Scientist: The chemical problem here is a mixed surface. The target offers an exposed strand lined with valines, which wants greasy partners, but acidic side chains sit right beside it and lysines lie close by. A binder has to cover the nonpolar part without stranding the charges. The target is a PDZ domain-containing protein from Polarella glacialis, and PDZ domains commonly recognise the tail ends of their partner proteins.
Target sequence: MGQKCCSQQRSCELEEPAVVVQLESVGTVLLHETIKEDIFTVILDKGVVKKLGVNVDDAPDPRGLTVVEITGGLAEKWNSENPEQKIKVGDIICEVNGESQRAAMLDRCKEDDKLVVRVLRIG
Starting binder: PPPLSEEERERRRRIIEERFEEVAERYEKERGIKLSESQRKRALEKLLRFDEENPYEYGPEEWKSPAFQEFIERVLESIIPLN

Predicted structure:
């Protein structure tokens, strides 16, 4: 149940890496890059800074929690350190520390010090 | 049914935007809070998408109703910090 969004991670990983690798022949790979879903991992570790700095939309969505705003905190630090894999407004948080149900993900964000966050980007 | 004209889509957008601003202002005043621009933008986008997905279900009178005030307020309430 909490795996639905990030069970799609395994599906997306198979599509993303296998498709890209298998389609590195001329032309076809480029077309796939224009219409895709990406899942990437963000590591947020609460040390001195405890605030994640992310506002999300908690309305029911089978994909997860949509990022509405980056307000500072660990997310801003991650973005400065990882410019090729920034968290952006519109991204969907689909798993946190193995949980993929919205309430459980929010609980992990409040309770755990180290957060392994799976982020889905569409388009 | 035939697709809505560009003129009608723009008229519906304007009505929804005006209603949203009215409800959001009241929401801020009643709760003593300030909605960020990102919260307002996200909420409005959800309302406009709802209208696009239900183009023949709800007209201007429904959007102006107290039921839609409550609906808009619930959309605003869904935007929260992760921690």
């Amino acid at each position: 149940m909490g795996q639905k969004c990030c069970s799609q991670q395994r599906s997306c990983e198979l599509e993303e890496p296998a498709v890209v690798v298998q389609l590195e022949s001329v032309g076809t790979v480029l077309l796939h890059e224009t219409i895709k879903e990406d899942i990437f991992t963000v590591i947020l570790d609460k040390g001195v800074v405890k605030k994640l700095g992310v506002n999300v939309d908690d309305a029911p969505d089978p994909r997860g929690l949509t990022v509405v705003e980056i307000t500072g905190g660990l997310a801003e630090k991650w973005n400065s350190e990882n410019p090729e894999q920034k968290i952006k407004v519109g991204d969907i948080i689909c798993e946190v520390n193995g949980e993929s149900q919205r309430a459980a993900m929010l609980d992990r964000c409040k309770e755990d010090d180290k957060l392994v966050v799976r982020v889905l980007r569409i388009g | 049914p035939p697709p809505l004209s560009e003129e009608e889509r723009e008229r519906r957008r304007r009505i929804i935007e005006e209603r949203f601003e009215e409800v959001a202002e009241r929401y801020e005043k009643e709760r003593g809070i300030k909605l960020s621009e990102s919260q307002r933008k996200r909420a409005l986008e959800k309302l406009l998408r709802f209208d696009e997905e239900n183009p023949y279900e709800y007209g201007p009178e429904e959007w102006k109703s107290p039921a839609f005030q409550e609906f808009i307020e619930r959309v605003l309430e869904s935007i929260i910090p992760l921690n």

Colleague: One caution first: every structure and binding effect we discuss is inferred by computation, and none has been observed in an experiment. The strand you mean runs through the target's Val54, Asn55 and Val56 to Asp57, with Asp58 and Ala59 just after it. Val68 and Glu69 lie on another strand, and Leu106 and Cys109 on a helix.

Scientist: Start with Glu45→Met, in the binder's second helix. It trades a negative charge for a flexible, nonpolar side chain. Does it make the binder–target association less stable?

Colleague: Yes, the association is predicted to become less stable, by a plain margin, so the starting design stays the current lead. Neither that design nor this mutant settles into a pose the prediction trusts, so there are no contacts to compare and the cause stays open.

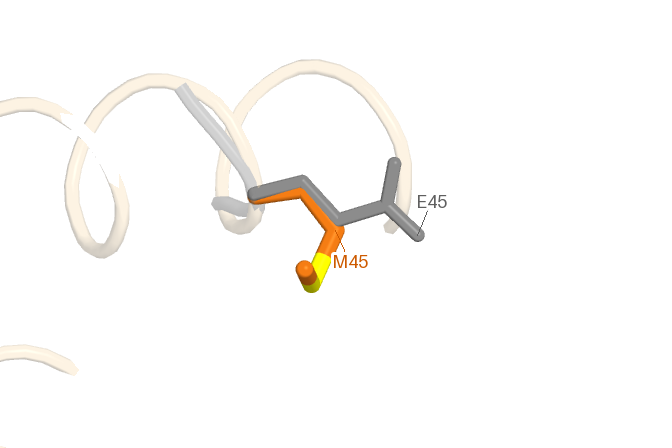
Glu45→Met, with the old side chain in gray and the new one in orange; no target residue, which would be blue, is close enough to be drawn. These views use one predicted model apiece and draw its polar contacts as dashes; the discussion ignores those that don't recur across predictions.

Scientist: Arg42→Lys is next, also in helix 2. The positive charge stays, but the head group changes. Would it help or hurt the interaction with the target?

Colleague: Hurt, according to the prediction, and again plainly. The current lead is unchanged. With no reliable placement before or after, we can't say what either side chain does at the interface. Keeping the charge is evidently not enough to keep the predicted binding.

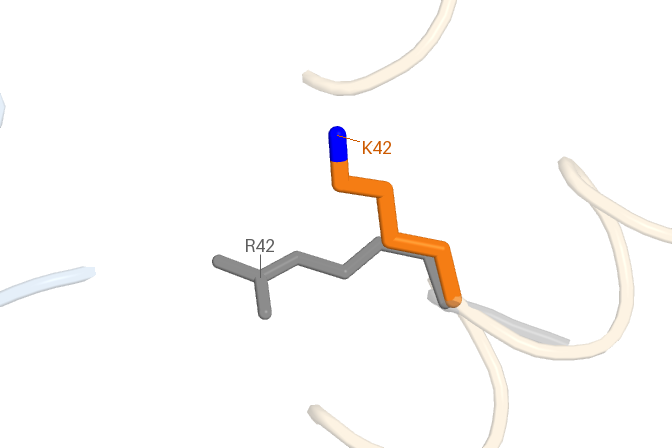
Arg42→Lys, with the old binder laid onto the new pose; no target residue is close enough to be drawn.

Scientist: Now Glu62→Phe, in helix 3: an acid replaced by a large aromatic ring. What is the expected binding outcome?

Colleague: Probably improved binding, by a plain margin, and this mutant becomes the current lead. It also comes with a pose we can read. Yet Phe62 makes no lasting contact with the target in it, so the gain can't be put down to a new interaction there. The contacts leave it unexplained.

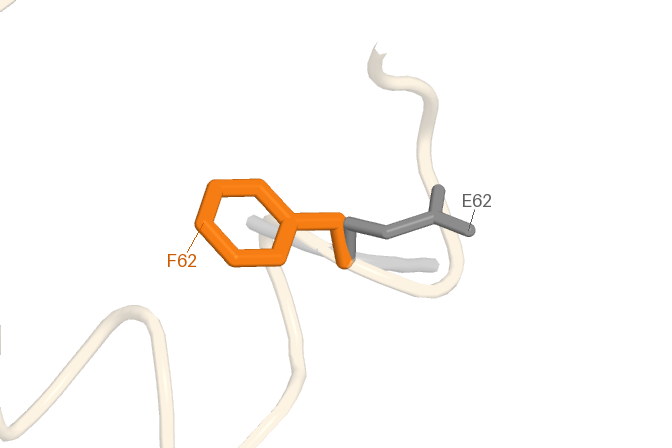
Glu62→Phe, with the old binder laid onto the new pose; no target residue is close enough to be drawn.

Scientist: With Phe62 in place, take Ser78→Arg, in the short helix 4 near the binder's end. The target has acids in this area. Is it expected to increase the affinity of the binder for the target?

Colleague: No; a large decrease is expected, and the Phe62 design remains the current lead. There, Ser78 hydrogen-bonds to the target's Asp57, pairs backbone to backbone with Asp58 and rests against Ala59. The mutant has no trustworthy pose, so none of that can be counted on. Arginine's charge should suit the acids, so my inference is that its bulk is the trouble in a spot filled by a small serine.

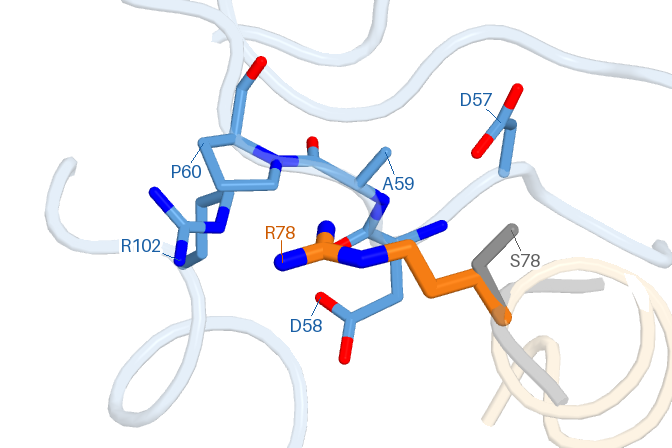
Ser78→Arg, with the mutant laid onto the earlier pose, near the target's Asp57, Asp58 and Ala59.

Scientist: Two residues on, Ile80→Arg puts a long charged side chain where a branched nonpolar one sits, in the binder's short strand. Does it give better affinity for the target than the current lead has?

Colleague: No, much poorer affinity is predicted, and the lead holds. Ile80 shares a backbone-to-backbone hydrogen bond with the target's Val56, while its side chain lies against Asp58 and Leu106. With arginine the predicted placement is no longer dependable. The likely reason is polarity: a charged group is a poor partner for Leu106.

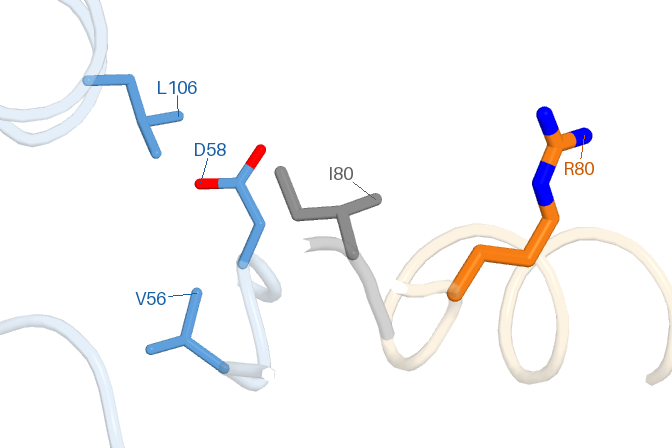
Ile80→Arg, with the mutant laid onto the earlier pose, near the target's Val56, Asp58 and Leu106.

Scientist: Leu82→Phe keeps things nonpolar but brings in a larger, aromatic side chain, in the loop at the binder's end. Sort it into one of three bins: stronger binder, weaker binder, or no change.

Colleague: Weaker binder, by a large predicted margin, so the lead is kept. Leu82 nestles among the target's Leu52, Val54, Val56 and Cys109, and its backbone hydrogen-bonds with that of Val54. The phenylalanine version loses its reliable pose. Since the greasy character is retained, size and shape are the probable culprits.

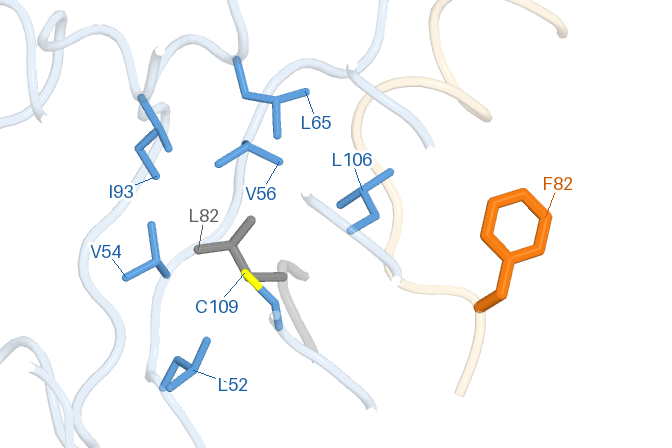
Leu82→Phe, with the mutant laid onto the earlier pose, near the target's Leu52, Val54, Val56 and Cys109.

Scientist: Phe50→Leu goes the other way, from aromatic to a smaller aliphatic side chain, in helix 2. Does it make the association less stable?

Colleague: Yes, less stable in the prediction, by a plain margin rather than a large one. The lead stays put. Phe50 has no steady contact with the target to lose, and the leucine mutant lacks a dependable pose, so the contacts don't explain this result.

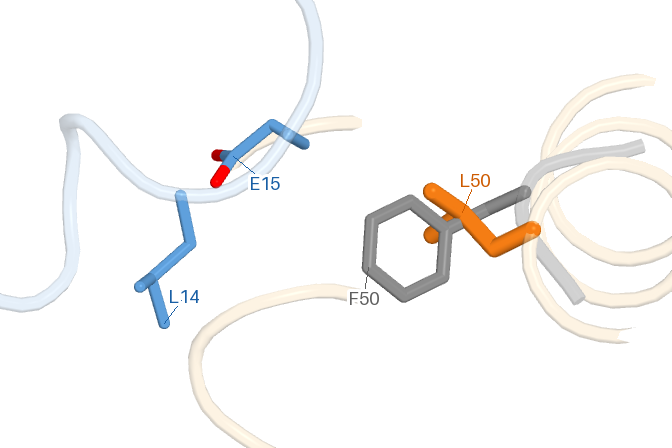
Phe50→Leu, with the mutant laid onto the earlier pose; the target's Leu14 and Glu15 are drawn.

Scientist: Ser38→Ala, in helix 2, simply removes a hydroxyl. Would that help or hurt the interaction?

Colleague: Help, and by a large margin in the prediction. The mutant carrying both Phe62 and Ala38 is now the current lead. Serine sits against the target's Glu69, and alanine does exactly the same. One possibility is that the hydroxyl, with no recorded hydrogen bond to the target, was a polar group without a payoff, but the contacts alone don't account for so big a gain.

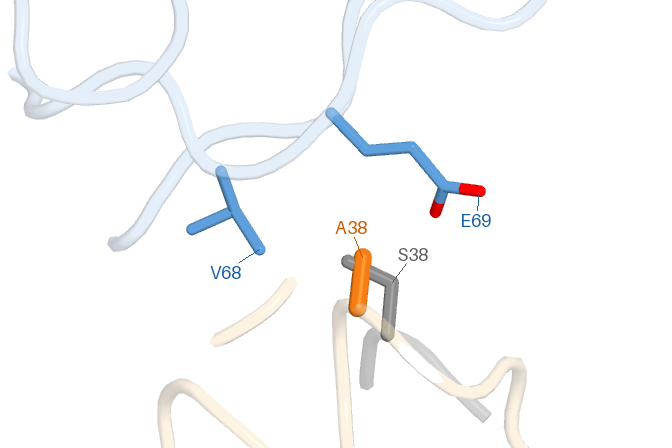
Ser38→Ala, near the target's Val68 and Glu69.

Scientist: Back to the serine in helix 4, this time with the opposite charge: Ser78→Glu. What is the expected binding outcome?

Colleague: Probably diminished binding, and strongly so; the lead is unchanged. Ser78 still holds its hydrogen bond to Asp57, its backbone pairing with Asp58 and its place against Ala59. Glutamate leaves no pose to trust. Its negative charge would sit badly near two aspartates, but arginine fails here too, so excess size is the explanation that fits both.

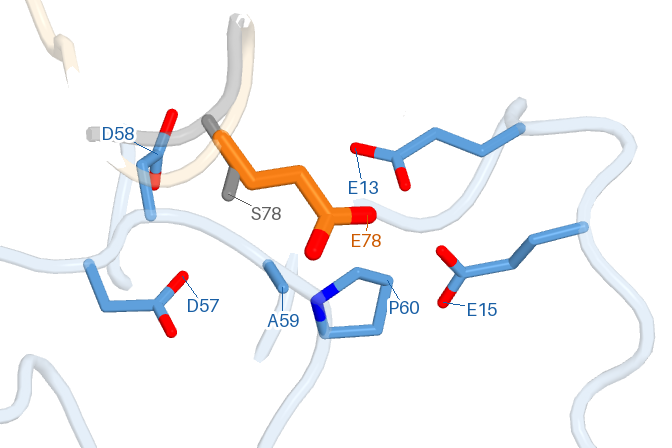
Ser78→Glu, with the mutant laid onto the earlier pose, near the target's Asp57, Asp58 and Ala59.

Scientist: Then Lys46→Pro, in the binder's helix 2, giving up a charged side chain for a rigid ring. Is it expected to increase affinity?

Colleague: No; a large decrease is expected, and the lead carries on as it was. The binder's Lys46 lies along the target's Asp57 and forms a salt bridge with it. Proline has no charge to offer that aspartate, which probably contributes to the loss, and the mutant has no reliable pose to show what replaces the bridge.

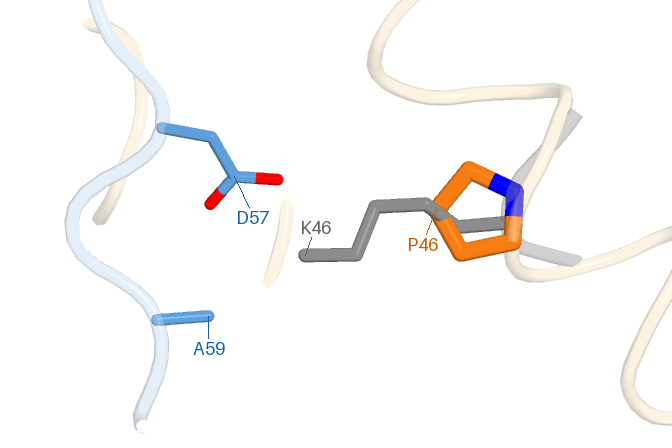
Lys46→Pro, with the mutant laid onto the earlier pose, near the target's Asp57 and Ala59.

Scientist: Return to the end loop with Leu82→His, a ring that is also polar. Does it give better affinity than the current lead has?

Colleague: No, far poorer affinity by the prediction, so we keep the lead. In it, Leu82 touches Ile93 as well as Leu52, Val54, Val56 and Cys109, and retains the backbone hydrogen bond with Val54. Histidine gives no confident placement. A polar ring is probably a bad match for such a nonpolar setting, and phenylalanine's failure suggests that being greasy is not sufficient either.

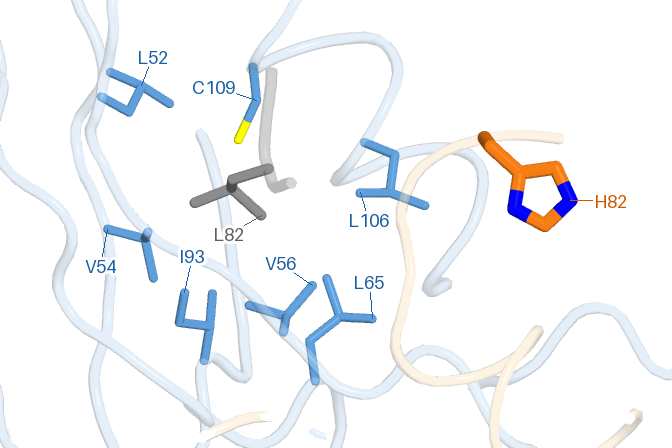
Leu82→His, with the mutant laid onto the earlier pose, near the target's Leu52, Val54, Val56, Ile93 and Cys109.

Scientist: Ile80→Lys tests a different positive charge in the strand. Which bin: stronger, weaker, or no change?

Colleague: Weaker binder, with a large predicted loss; the lead stands. Ile80 is again bonded through its backbone to Val56 and resting on Asp58 and Leu106, and the lysine mutant has no dependable pose. Like arginine, lysine could in principle appeal to Asp58, so the cost of putting charge by Leu106 seems to outweigh that.

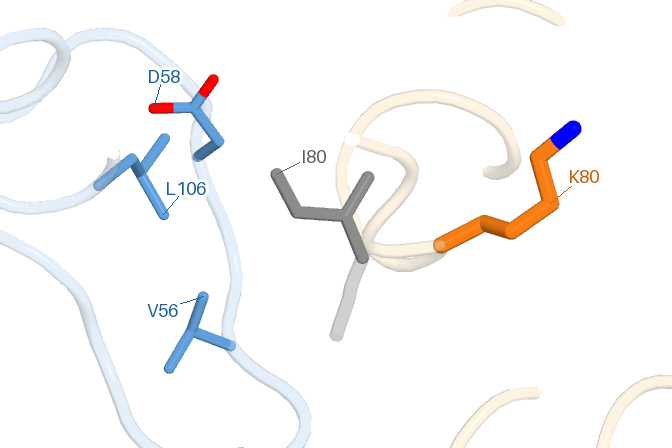
Ile80→Lys, with the mutant laid onto the earlier pose, near the target's Val56, Asp58 and Leu106.

Scientist: Arg42→Asp reverses the charge in helix 2. Does it make the association less stable?

Colleague: Yes, much less stable in the prediction, and the lead is retained. Now that we have a readable pose, Arg42 can be seen making a salt bridge with the target's Asp57 and lying against Asp57, Thr66 and Val68. An aspartate there would face another aspartate, and that repulsion is the likely reason the pose is lost.

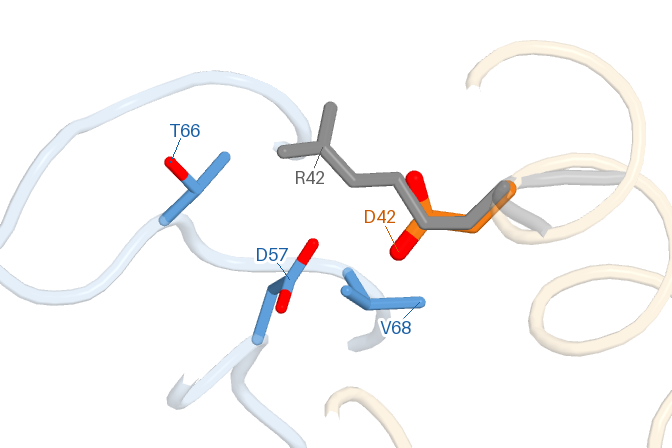
Arg42→Asp, with the mutant laid onto the earlier pose, near the target's Asp57, Thr66 and Val68.

Scientist: Ala38→Val builds on the alanine in the lead, adding a little nonpolar bulk. Would it help or hurt?

Colleague: Hurt, and badly, according to the prediction, so Ala38 stays. Alanine sits against the target's Glu69; the valine mutant has no pose we can rely on. The extra size is the natural suspect, since the side chain remains nonpolar.

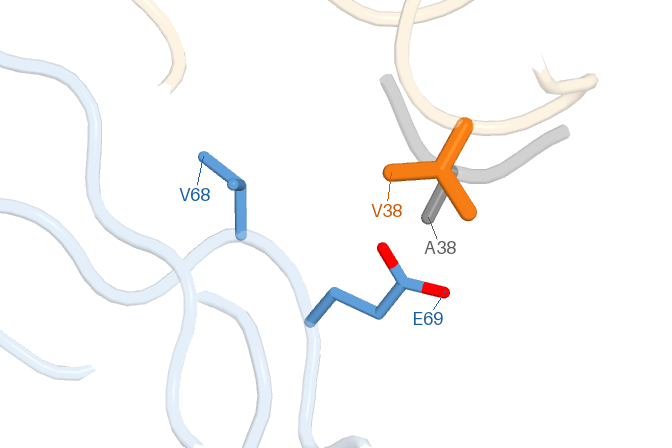
Ala38→Val, near the target's Val68 and Glu69.

Scientist: One more at position 42: Arg42→His, a smaller aromatic side chain that can still hydrogen-bond. What is the expected binding outcome?

Colleague: Probably improved binding, by a large margin. The current lead now combines Phe62, Ala38 and His42. Histidine exchanges arginine's salt bridge for a hydrogen bond to the target's Asp57, still rests on Asp57 and Val68, and gives up Thr66. The binder's Lys46 also loses its close packing with Asp57. That is fewer contacts, not more, so they don't explain the gain; a compact, polar ring may simply suit the spot better.

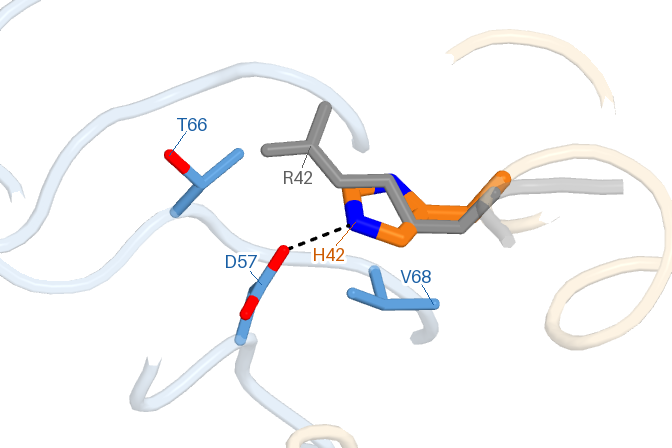
Arg42→His, near the target's Asp57, Thr66 and Val68.

Scientist: Glu7→Ala, in helix 1, trims an acid to a methyl group. Is it expected to increase the affinity?

Colleague: No; no change is expected, and the lead is not replaced. Neither glutamate nor alanine has a lasting contact with the target, which fits a mutation that hardly registers.

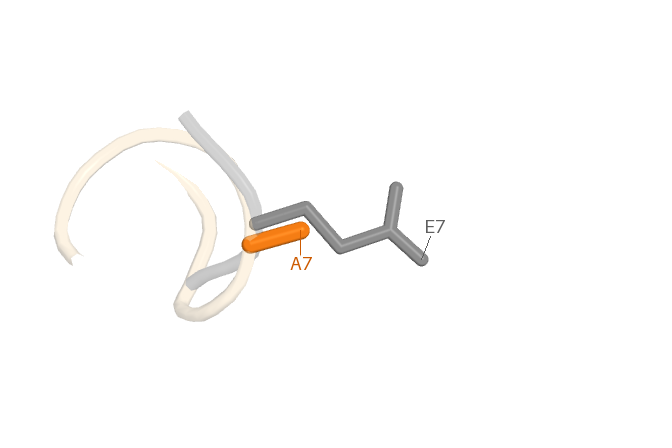
Glu7→Ala; no target residue is close enough to be drawn.

Scientist: And Pro81→Leu, between Ile80 and Leu82, swapping a rigid ring for a longer, flexible side chain. Does it give better affinity than the current lead has?

Colleague: No, much poorer affinity is predicted, so the lead survives. Pro81 only grazes the target's Val54, Asn55 and Leu106, yet the leucine mutant has no reliable pose. Those light contacts don't explain so large a loss, though leucine's different shape may be hard to fit between two anchoring neighbours.

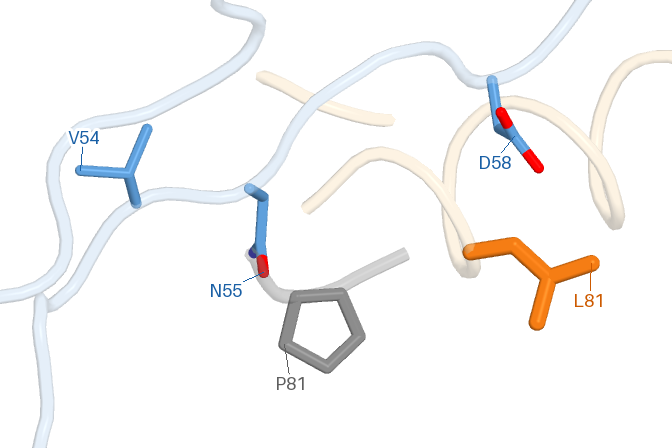
Pro81→Leu, with the mutant laid onto the earlier pose, near the target's Val54, Asn55 and Asp58.

Scientist: So which design comes out best overall?

Colleague: The one with Glu62→Phe + Ser38→Ala + Arg42→His, predicted to be far better than the start and to have a confident interface.
Best design: PPPLSEEERERRRRIIEERFEEVAERYEKERGIKLSEAQRKHALEKLLRFDEENPYEYGPEFWKSPAFQEFIERVLESIIPLN

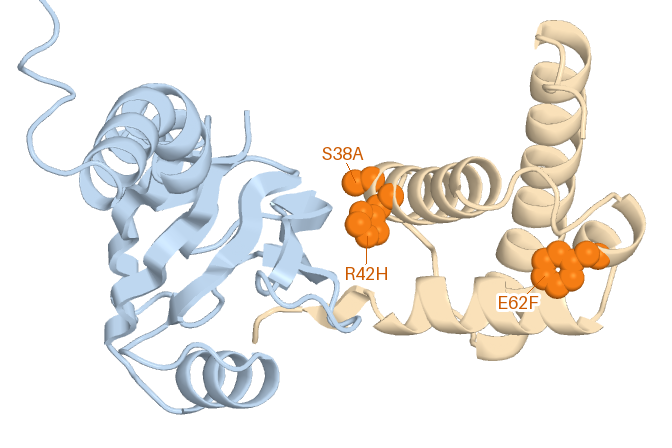
The whole complex, with the target in pale blue, the binder in pale orange and the side chains that differ from the start as orange spheres.

Scientist: What does this target want from a binder, then?

Colleague: The predictions favor a nonpolar end segment laid along the target's strand. Position 80 wants an uncharged, greasy side chain such as isoleucine, beside Leu106; both positive replacements fail. Position 82 wants leucine among Leu52, Val54, Val56, Ile93 and Cys109, and neither aromatic ring tried there is tolerated. Proline is best kept between them. At the very end, Asn83 hydrogen-bonds to the backbone of the target's Lys50 and Leu52, though no mutation tests it.

Around Asp57, the predictions favor polar or positive partners of the right size. Position 78 wants a small serine, not a long side chain of either charge. Position 46 is served by lysine's salt bridge, with only proline tried against it. Position 42 favors histidine over arginine, and an acid there is to be avoided; lysine also did worse than arginine, but only in the starting design, where no pose could be trusted. Beside Glu69, position 38 wants something as small as alanine, since both serine and valine are predicted to be worse.

Away from the interface, keep Phe50 and Phe62. Both matter in the predictions without steadily touching the target, and why they do remains open.